# Side-chain substitutions in a minibinder against a bacteriophage protein

The target was a bacteriophage protein from Enterobacterales. Its site was a helical surface mixing nonpolar side chains with polar and charged ones.

Target sequence: MEFTIKDIEYRAQKLDVFAQLKVSRKLLPLLAGILKDLRSGTVTIETALPGIAQSLSDISEEDLNAIIHPCLAMVSRKHGKTYNPIFTGGALMFDDIDLMAMLQIVGRVVGDSMGNFLRELQGSEPVALPAD

Starting binder, 78 residues in three helices: SEAAKRARIARLAIEALMMQFRVLQAARERGYTPEQIIDALDEAEDRFKAEASSEEDFVRRYITELGEEVFRRLRANQ

Backbone model:
């Protein structure tokens, strides 16, 4: 998947299954308050992130990084005819990626990797789990 | 083919994500704390990773075994 932020071209791979499961278990509780809006199509992950950032004061740095780092690890940005990773060794590789750009990048990775799951949530009903 | 295998795993991944969401919600409704729930999910995942023979097997265990495993762990830690 390719996208542009501030005139810079990025490319992202989808999260693998292990990463999707790990990211979603930390992310879904944060999204719970906006599920109705996601289901109705009123918001997208990209537009909801600033409101989620307001909620981040209640989330540990460890849990936040468990969402952000796997997403950034899937992303490269264009330089000439090649793409260079933006995140390696636990750090961003480019000083011009500010907080808002980072959140936009994470939102694009989540939307691309888990978009079918999020759309299924829009139409799903809770399924009862087996009793103890 | 590798393409068919990836498509099948991608479809199963949606089911696994839905199961994780349902288990998380059910545990919250029963009054478990977010910390308790995440710990139980992490431990269940670790067990499935250790026992699964393949990525597909891991995902199928997540779909079929997660609820029982998570609630067994939650009850044991009360």
């Amino acid at each position: 998947m390719e996208f542009t932020i501030k005139d810079i071209e990025y490319r992202a791979q989808k999260l693998d299954v292990f990463a999707q499961l790990k990211v979603s278990r930390k992310l879904l509780p944060l999204l719970a308050g906006i599920l109705k809006d996601l289901r109705s199509g009123t918001v997208t992950i990209e537009t909801a992130l600033p409101g989620i950032a307001q909620s981040l004061s209640d989330i540990s740095e460890e849990d936040l990084n468990a969402i952000i780092h796997p997403c950034l690890a899937m992303v490269s940005r264009k330089h000439g005819k090649t793409y260079n990773p933006i995140f390696t060794g636990g750090a961003l590789m480019f000083d011009d990626i500010d907080l808002m750009a980072m959140l936009q990048i994470v939102g694009r990775v989540v939307g691309d990797s888990m978009g079918n799951f999020l759309r299924e949530l829009q139409g799903s009903e809770p399924v009862a789990l087996p009793a103890d | 083919s590798e393409a068919a295998k990836r498509a099948r795993i991608a479809r199963l991944a949606i089911e696994a994500l839905m199961m994780q969401f349902r288990v998380l919600q059910a545990a919250r409704e029963r009054g478990y704390t977010p910390e308790q729930i995440i710990d139980a999910l992490d431990e269940a995942e670790d067990r499935f990773k250790a026992e699964a023979s393949s990525e597909e097997d891991f995902v199928r265990r997540y779909i079929t075994e997660l609820g029982e495993e998570v609630f067994r762990r939650l009850r044991a830690n009360q």

Binder helix 1 lay against target Leu21, Leu28 and Phe117, helix 2 formed salt bridges to target Lys22 and Arg25, and helix 3 covered target Val17 and Phe18. All structures and binding effects here were computed, not measured. Each trial altered the baseline, the best binder so far, and only substitutions that improved on it were carried forward.

## 1. Binder positions 55 and 58

The predicted outcome of glutamine in place of Glu55 and tyrosine in place of Phe58 was a loss of binding. Both original residues had touched target Phe18, and the phenylalanine also met target Leu21. The variant could not be placed reliably on the target, so contacts offered no explanation.

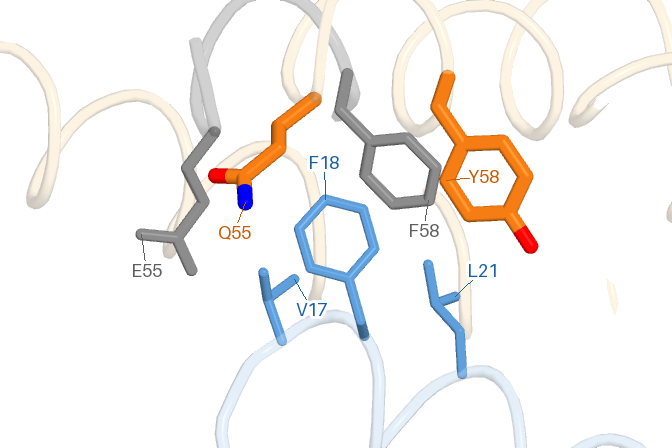
Glutamine in place of Glu55 and tyrosine in place of Phe58 (old side chains gray, new orange), with target Val17, Phe18 and Leu21 (blue). Throughout, dashed lines are the polar contacts of just the one model drawn; the text goes by what most predictions agree on, which may be fewer bonds.

## 2. Binder position 14

Introduced into this binder, asparagine in place of Ile14 was a predicted improvement. Isoleucine had rested against target Asn116. Asparagine instead contacted target Phe117 and hydrogen-bonded to its backbone and to target Glu120, suggesting that an amide used polar partners that a hydrocarbon could not. Asn14 entered the baseline.

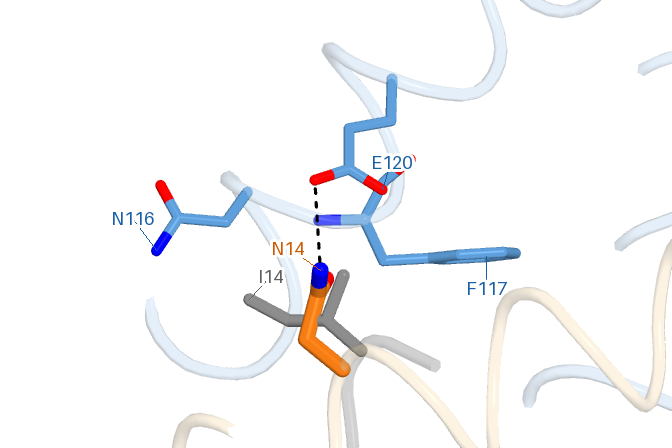
Asparagine in place of Ile14, with target Asn116, Phe117 and Glu120.

## 3. Binder position 18

With serine in place of Met18, predicted affinity diminished. Methionine had lain against target Phe117 and Glu120. Serine still touched the former and hydrogen-bonded to the latter, but this probably did not repay the loss of a long nonpolar side chain.

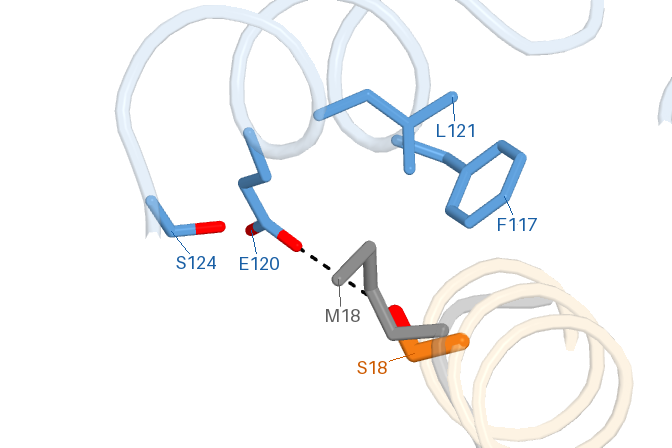
Serine in place of Met18, with target Phe117, Glu120 and Leu121.

## 4. Binder positions 21 and 26

When it came to alanine in place of Phe21 and proline in place of Ala26, modelled binding got worse. Binder position 21 kept target Phe117 and Leu121 but lost Leu28, while proline added a contact with target Pro126. Removing the ring or straining the helix with proline could each have been responsible.

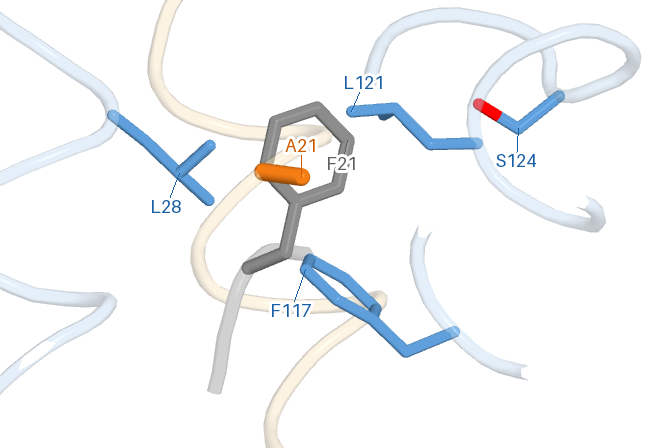
Alanine in place of Phe21, with target Leu28, Phe117 and Leu121.

## 5. Binder position 55

The computed outcome of tryptophan in place of Glu55 was weaker binding. Glutamate had only grazed target Val17, whereas tryptophan covered both Val17 and Phe18. Binder Arg75 lost contacts with target Asp132, but the local packing did not explain the decline.

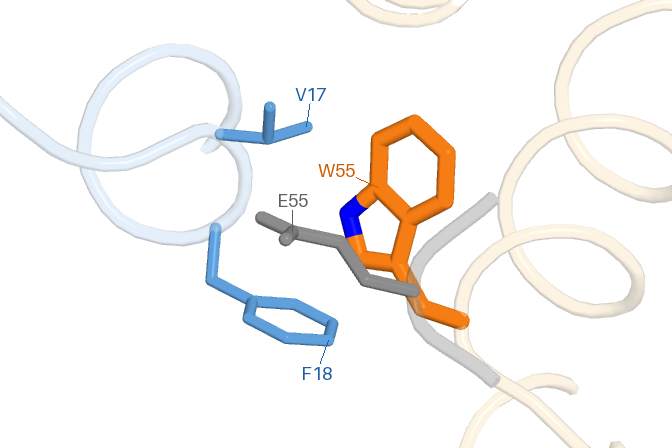
Tryptophan in place of Glu55, with target Val17 and Phe18.

## 6. Binder positions 16 and 24

Introduced together, isoleucine in place of Ala16 and valine in place of Leu24 were a predicted setback. From previously marginal positions, isoleucine reached target Leu21 and valine met target Leu28 and Pro29. However, binder Leu17 lost its packing with target Gln20 and Leu21, and binder Gln20 lost its hydrogen bond to the target Leu21 backbone. Either β-branched residue may have shifted the helix.

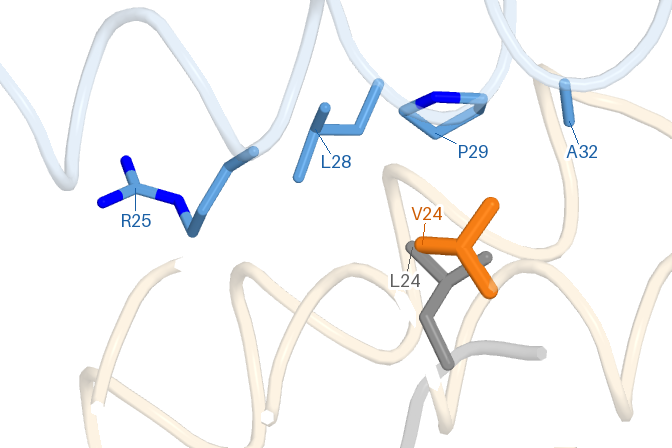
Valine in place of Leu24, with target Arg25, Leu28 and Pro29.

## 7. Binder positions 26 and 30

With glycine in place of Ala26 and lysine in place of Arg30, predicted affinity was about the same. Alanine had touched target Leu129, and arginine had brushed target Leu129 and Pro130. Neither replacement held a lasting contact, suggesting that this end of the target contributed little.

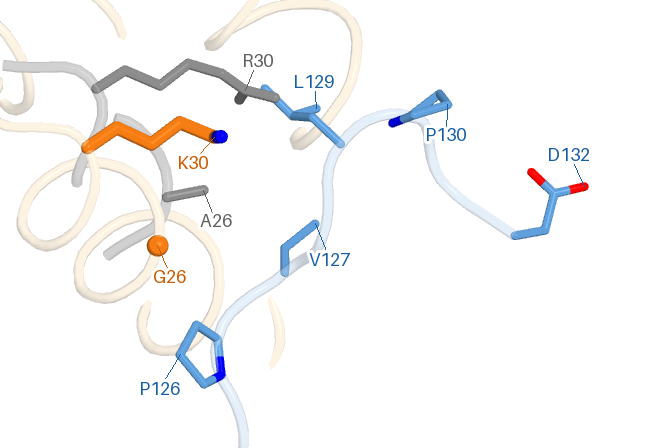
Glycine in place of Ala26 and lysine in place of Arg30, with target Leu129 and Pro130.

## 8. Binder position 49

As for phenylalanine in place of Lys49, modelled binding stayed roughly where it was. Both side chains leaned on target Phe18. Removing the positive charge near target Lys22 brought no evident benefit, so that repulsion was perhaps mild.

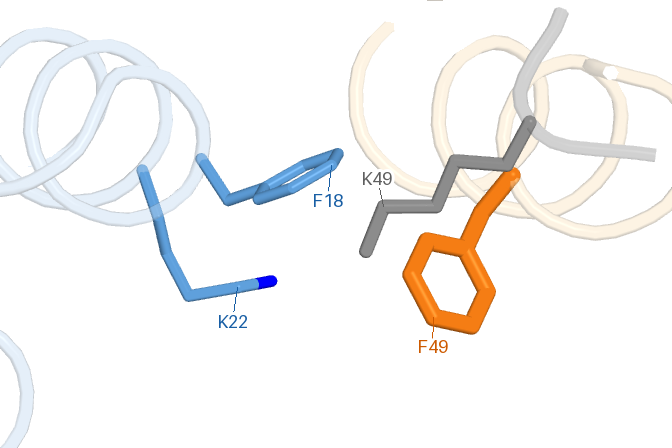
Phenylalanine in place of Lys49, with target Phe18 and Lys22.

## 9. Binder position 21

The outcome of methionine in place of Phe21 was a predicted loss of binding. Both residues contacted target Leu28, Phe117 and Leu121, so the partners alone did not explain it. A broad, rigid ring may have filled this nonpolar patch better than a flexible chain.

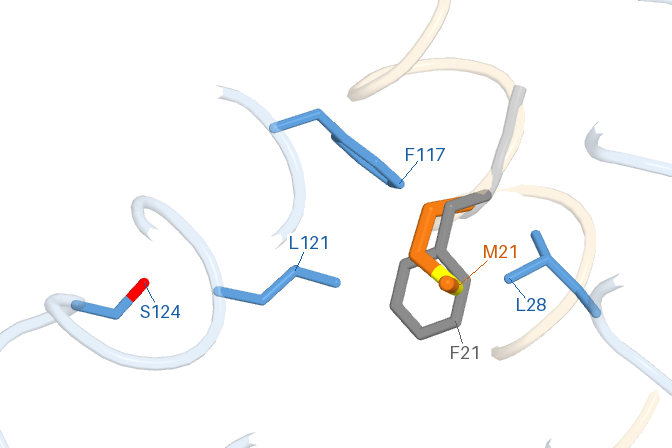
Methionine in place of Phe21, with target Leu28, Phe117 and Leu121.

## 10. Binder position 20

Introduced into the binder, threonine in place of Gln20 was a setback for predicted binding. Glutamine had hydrogen-bonded to target Ser24, Arg25 and the Leu21 backbone. Threonine, presumably too short to reach, kept only the packing against target Arg25. The salt bridge from binder Glu45 to target Lys22 also disappeared.

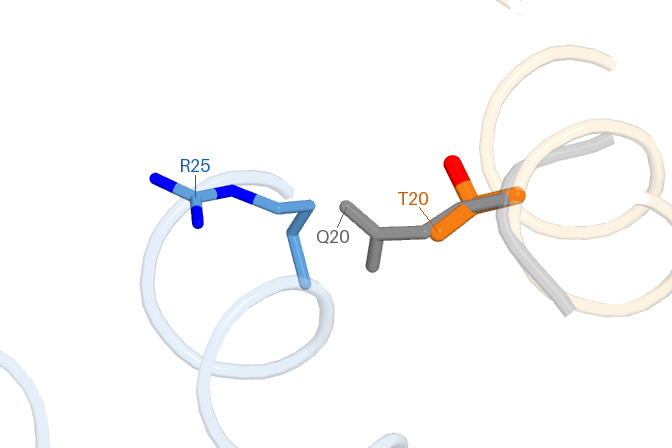
Threonine in place of Gln20, with target Arg25 and the old binder laid onto the new pose.

## 11. Binder positions 18 and 21

With tyrosine in place of Met18 and leucine in place of Phe21, computed affinity fell. Tyrosine kept target Phe117 but traded Glu120 for Pro126, while leucine retained the partners of phenylalanine. Binder Asn14 stopped packing against target Phe117, and binder Glu45 lost its bridge to target Lys22. Neither substitution could be blamed separately.

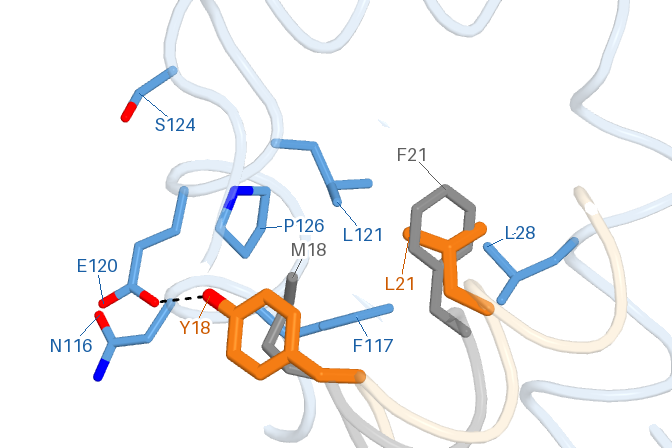
Tyrosine in place of Met18 and leucine in place of Phe21, with target Leu28, Phe117, Glu120 and Pro126.

## 12. Binder position 22

When it came to tyrosine in place of Arg22, predicted binding was essentially unchanged. Tyrosine preserved the contact with target Val127 and added a hydrogen bond to the target Glu125 backbone. Outside the helical site, that bond may merely have replaced one to water.

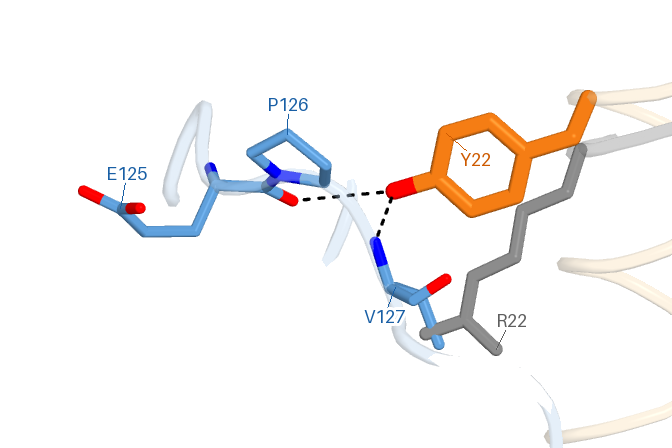
Tyrosine in place of Arg22, with target Glu125, Pro126 and Val127.

## 13. Binder positions 49 and 59

The outcome of phenylalanine in place of Lys49 and methionine in place of Val59 was no real change in predicted binding. Like their predecessors, they touched target Phe18 and Val17, respectively, and found no new partners.

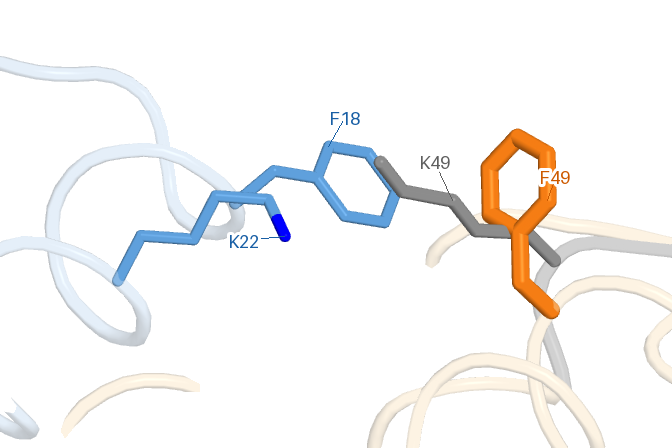
Phenylalanine in place of Lys49, with target Phe18 and Lys22.

## 14. Binder positions 13 and 55

Introduced together, leucine in place of Ala13 and leucine in place of Glu55 were a predicted improvement. Binder Leu13 reached beyond target Val17 to Gln20 and Leu21. Binder Leu55 settled against target Val17 and Phe18, where glutamate had made little contact. Fuller coverage of this largely nonpolar patch probably helped, although neither substitution was tested alone. Both entered the baseline.

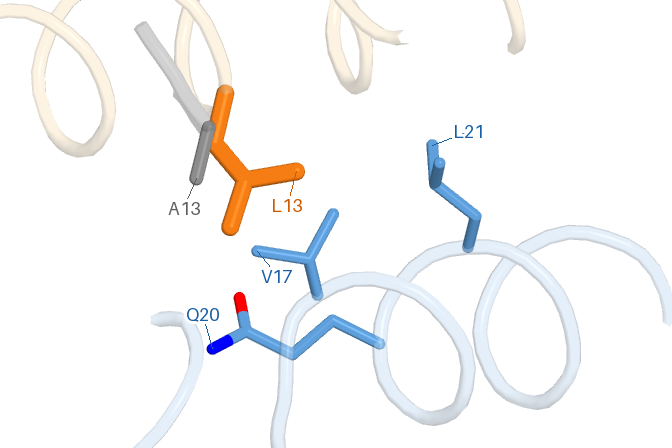
Leucine in place of Ala13, with target Val17, Gln20 and Leu21.

## 15. Binder positions 13 and 55

With alanine in place of Leu13 and phenylalanine in place of Leu55, modelled affinity diminished. Alanine gave up target Gln20 and Leu21, while phenylalanine met the same target residues as leucine. The lost reach at position 13 was a plausible cause, but a poorly fitting ring at 55 could not be excluded.

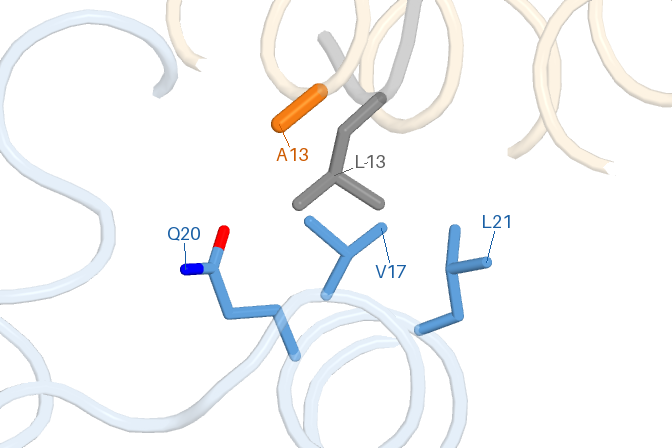
Alanine in place of Leu13, with target Val17, Gln20 and Leu21.

## 16. Binder position 24

As for tyrosine in place of Leu24, predicted binding got far better. Leucine had contacted only target Pro29, whereas tyrosine spanned target Leu28, Pro29 and Ala32. Binder Phe21 also gained target Leu31 and Ala32, and binder Gln20 gained target Leu28. The ring apparently both covered this nonpolar stretch and seated its neighbors more closely. Tyr24 entered the baseline.

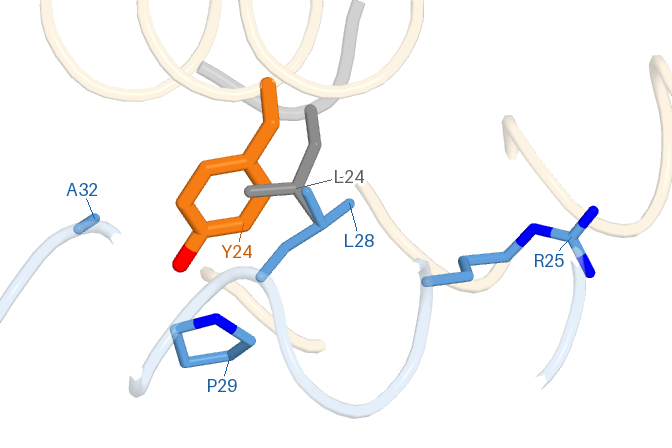
Tyrosine in place of Leu24, with target Leu28, Pro29 and Ala32.

## 17. Binder position 22

The outcome of isoleucine in place of Arg22 was no real change in computed binding. Arginine had no persistent partner in this baseline, and isoleucine reached target Val127 and Leu129. Again, contacts near the target's C-terminus seemed to matter little.

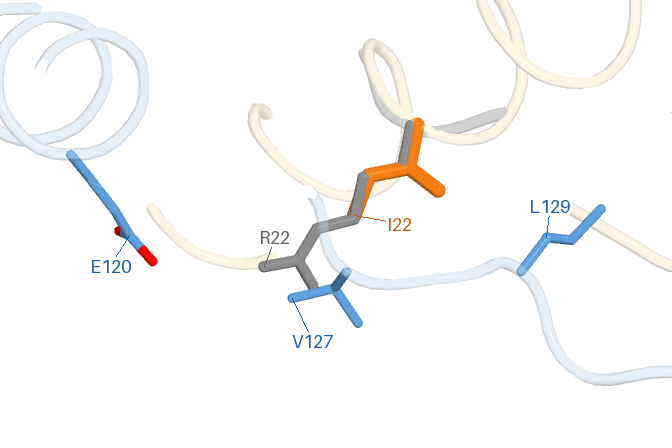
Isoleucine in place of Arg22, with target Val127 and Leu129.

## 18. Binder position 17

Introduced into this binder, tyrosine in place of Leu17 was a large predicted setback. Leucine had sat against target Leu21 and Phe117. Tyrosine kept both, added target Ser24 and Met114, and hydrogen-bonded to target Gln20. Yet binder Gln20 lost its bond to the target Leu21 backbone, and binder Glu45 its bridge to target Lys22. The ring was probably too bulky for this central position.

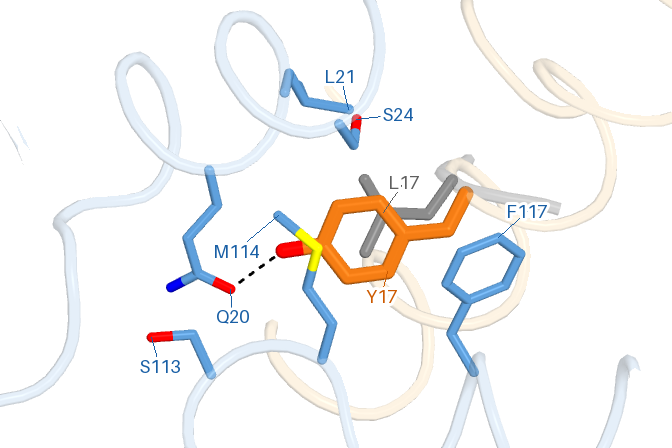
Tyrosine in place of Leu17, with target Gln20, Leu21, Ser24, Met114 and Phe117.

## The best design

The trial 16 variant, carrying Asn14, Leu13, Leu55 and Tyr24, ranked highest and was predicted to bind far better than the start.

Final sequence: SEAAKRARIARLLNEALMMQFRVYQAARERGYTPEQIIDALDEAEDRFKAEASSLEDFVRRYITELGEEVFRRLRANQ

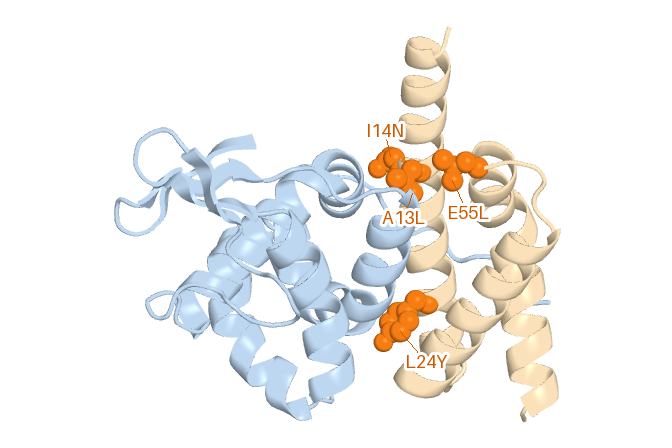
The final complex, with the target pale blue, the binder pale orange and side chains that differ from the start as orange spheres.

## What the predictions favored

Binder helix 1 carried much of the interface. The predictions favored aromatic rings at Phe21 and Tyr24, around target Leu28 to Ala32, a compact leucine at 17, and a long nonpolar methionine at 18 beside target Phe117. Leucines at binder positions 13 and 55 were favored as a pair around target Val17.

Among polar residues, binder Gln20 supplied hydrogen bonds to target Ser24, Arg25 and the Leu21 backbone. Asparagine was preferred to isoleucine at binder position 14, although its contacts did not persist in the final model. Binder Asp42 and Glu45 paired with target Arg25, and Glu45 also with target Lys22, but neither acid was varied.

The predictions argued against shortening binder positions 18 or 20, removing the ring at 21, or placing tyrosine at 17 or tryptophan at 55. Added contacts with target Glu125 to Leu129 brought no evident gain. Larger side chains were favored where they covered nonpolar helical surface while leaving the central hydrogen bonds and salt bridges intact.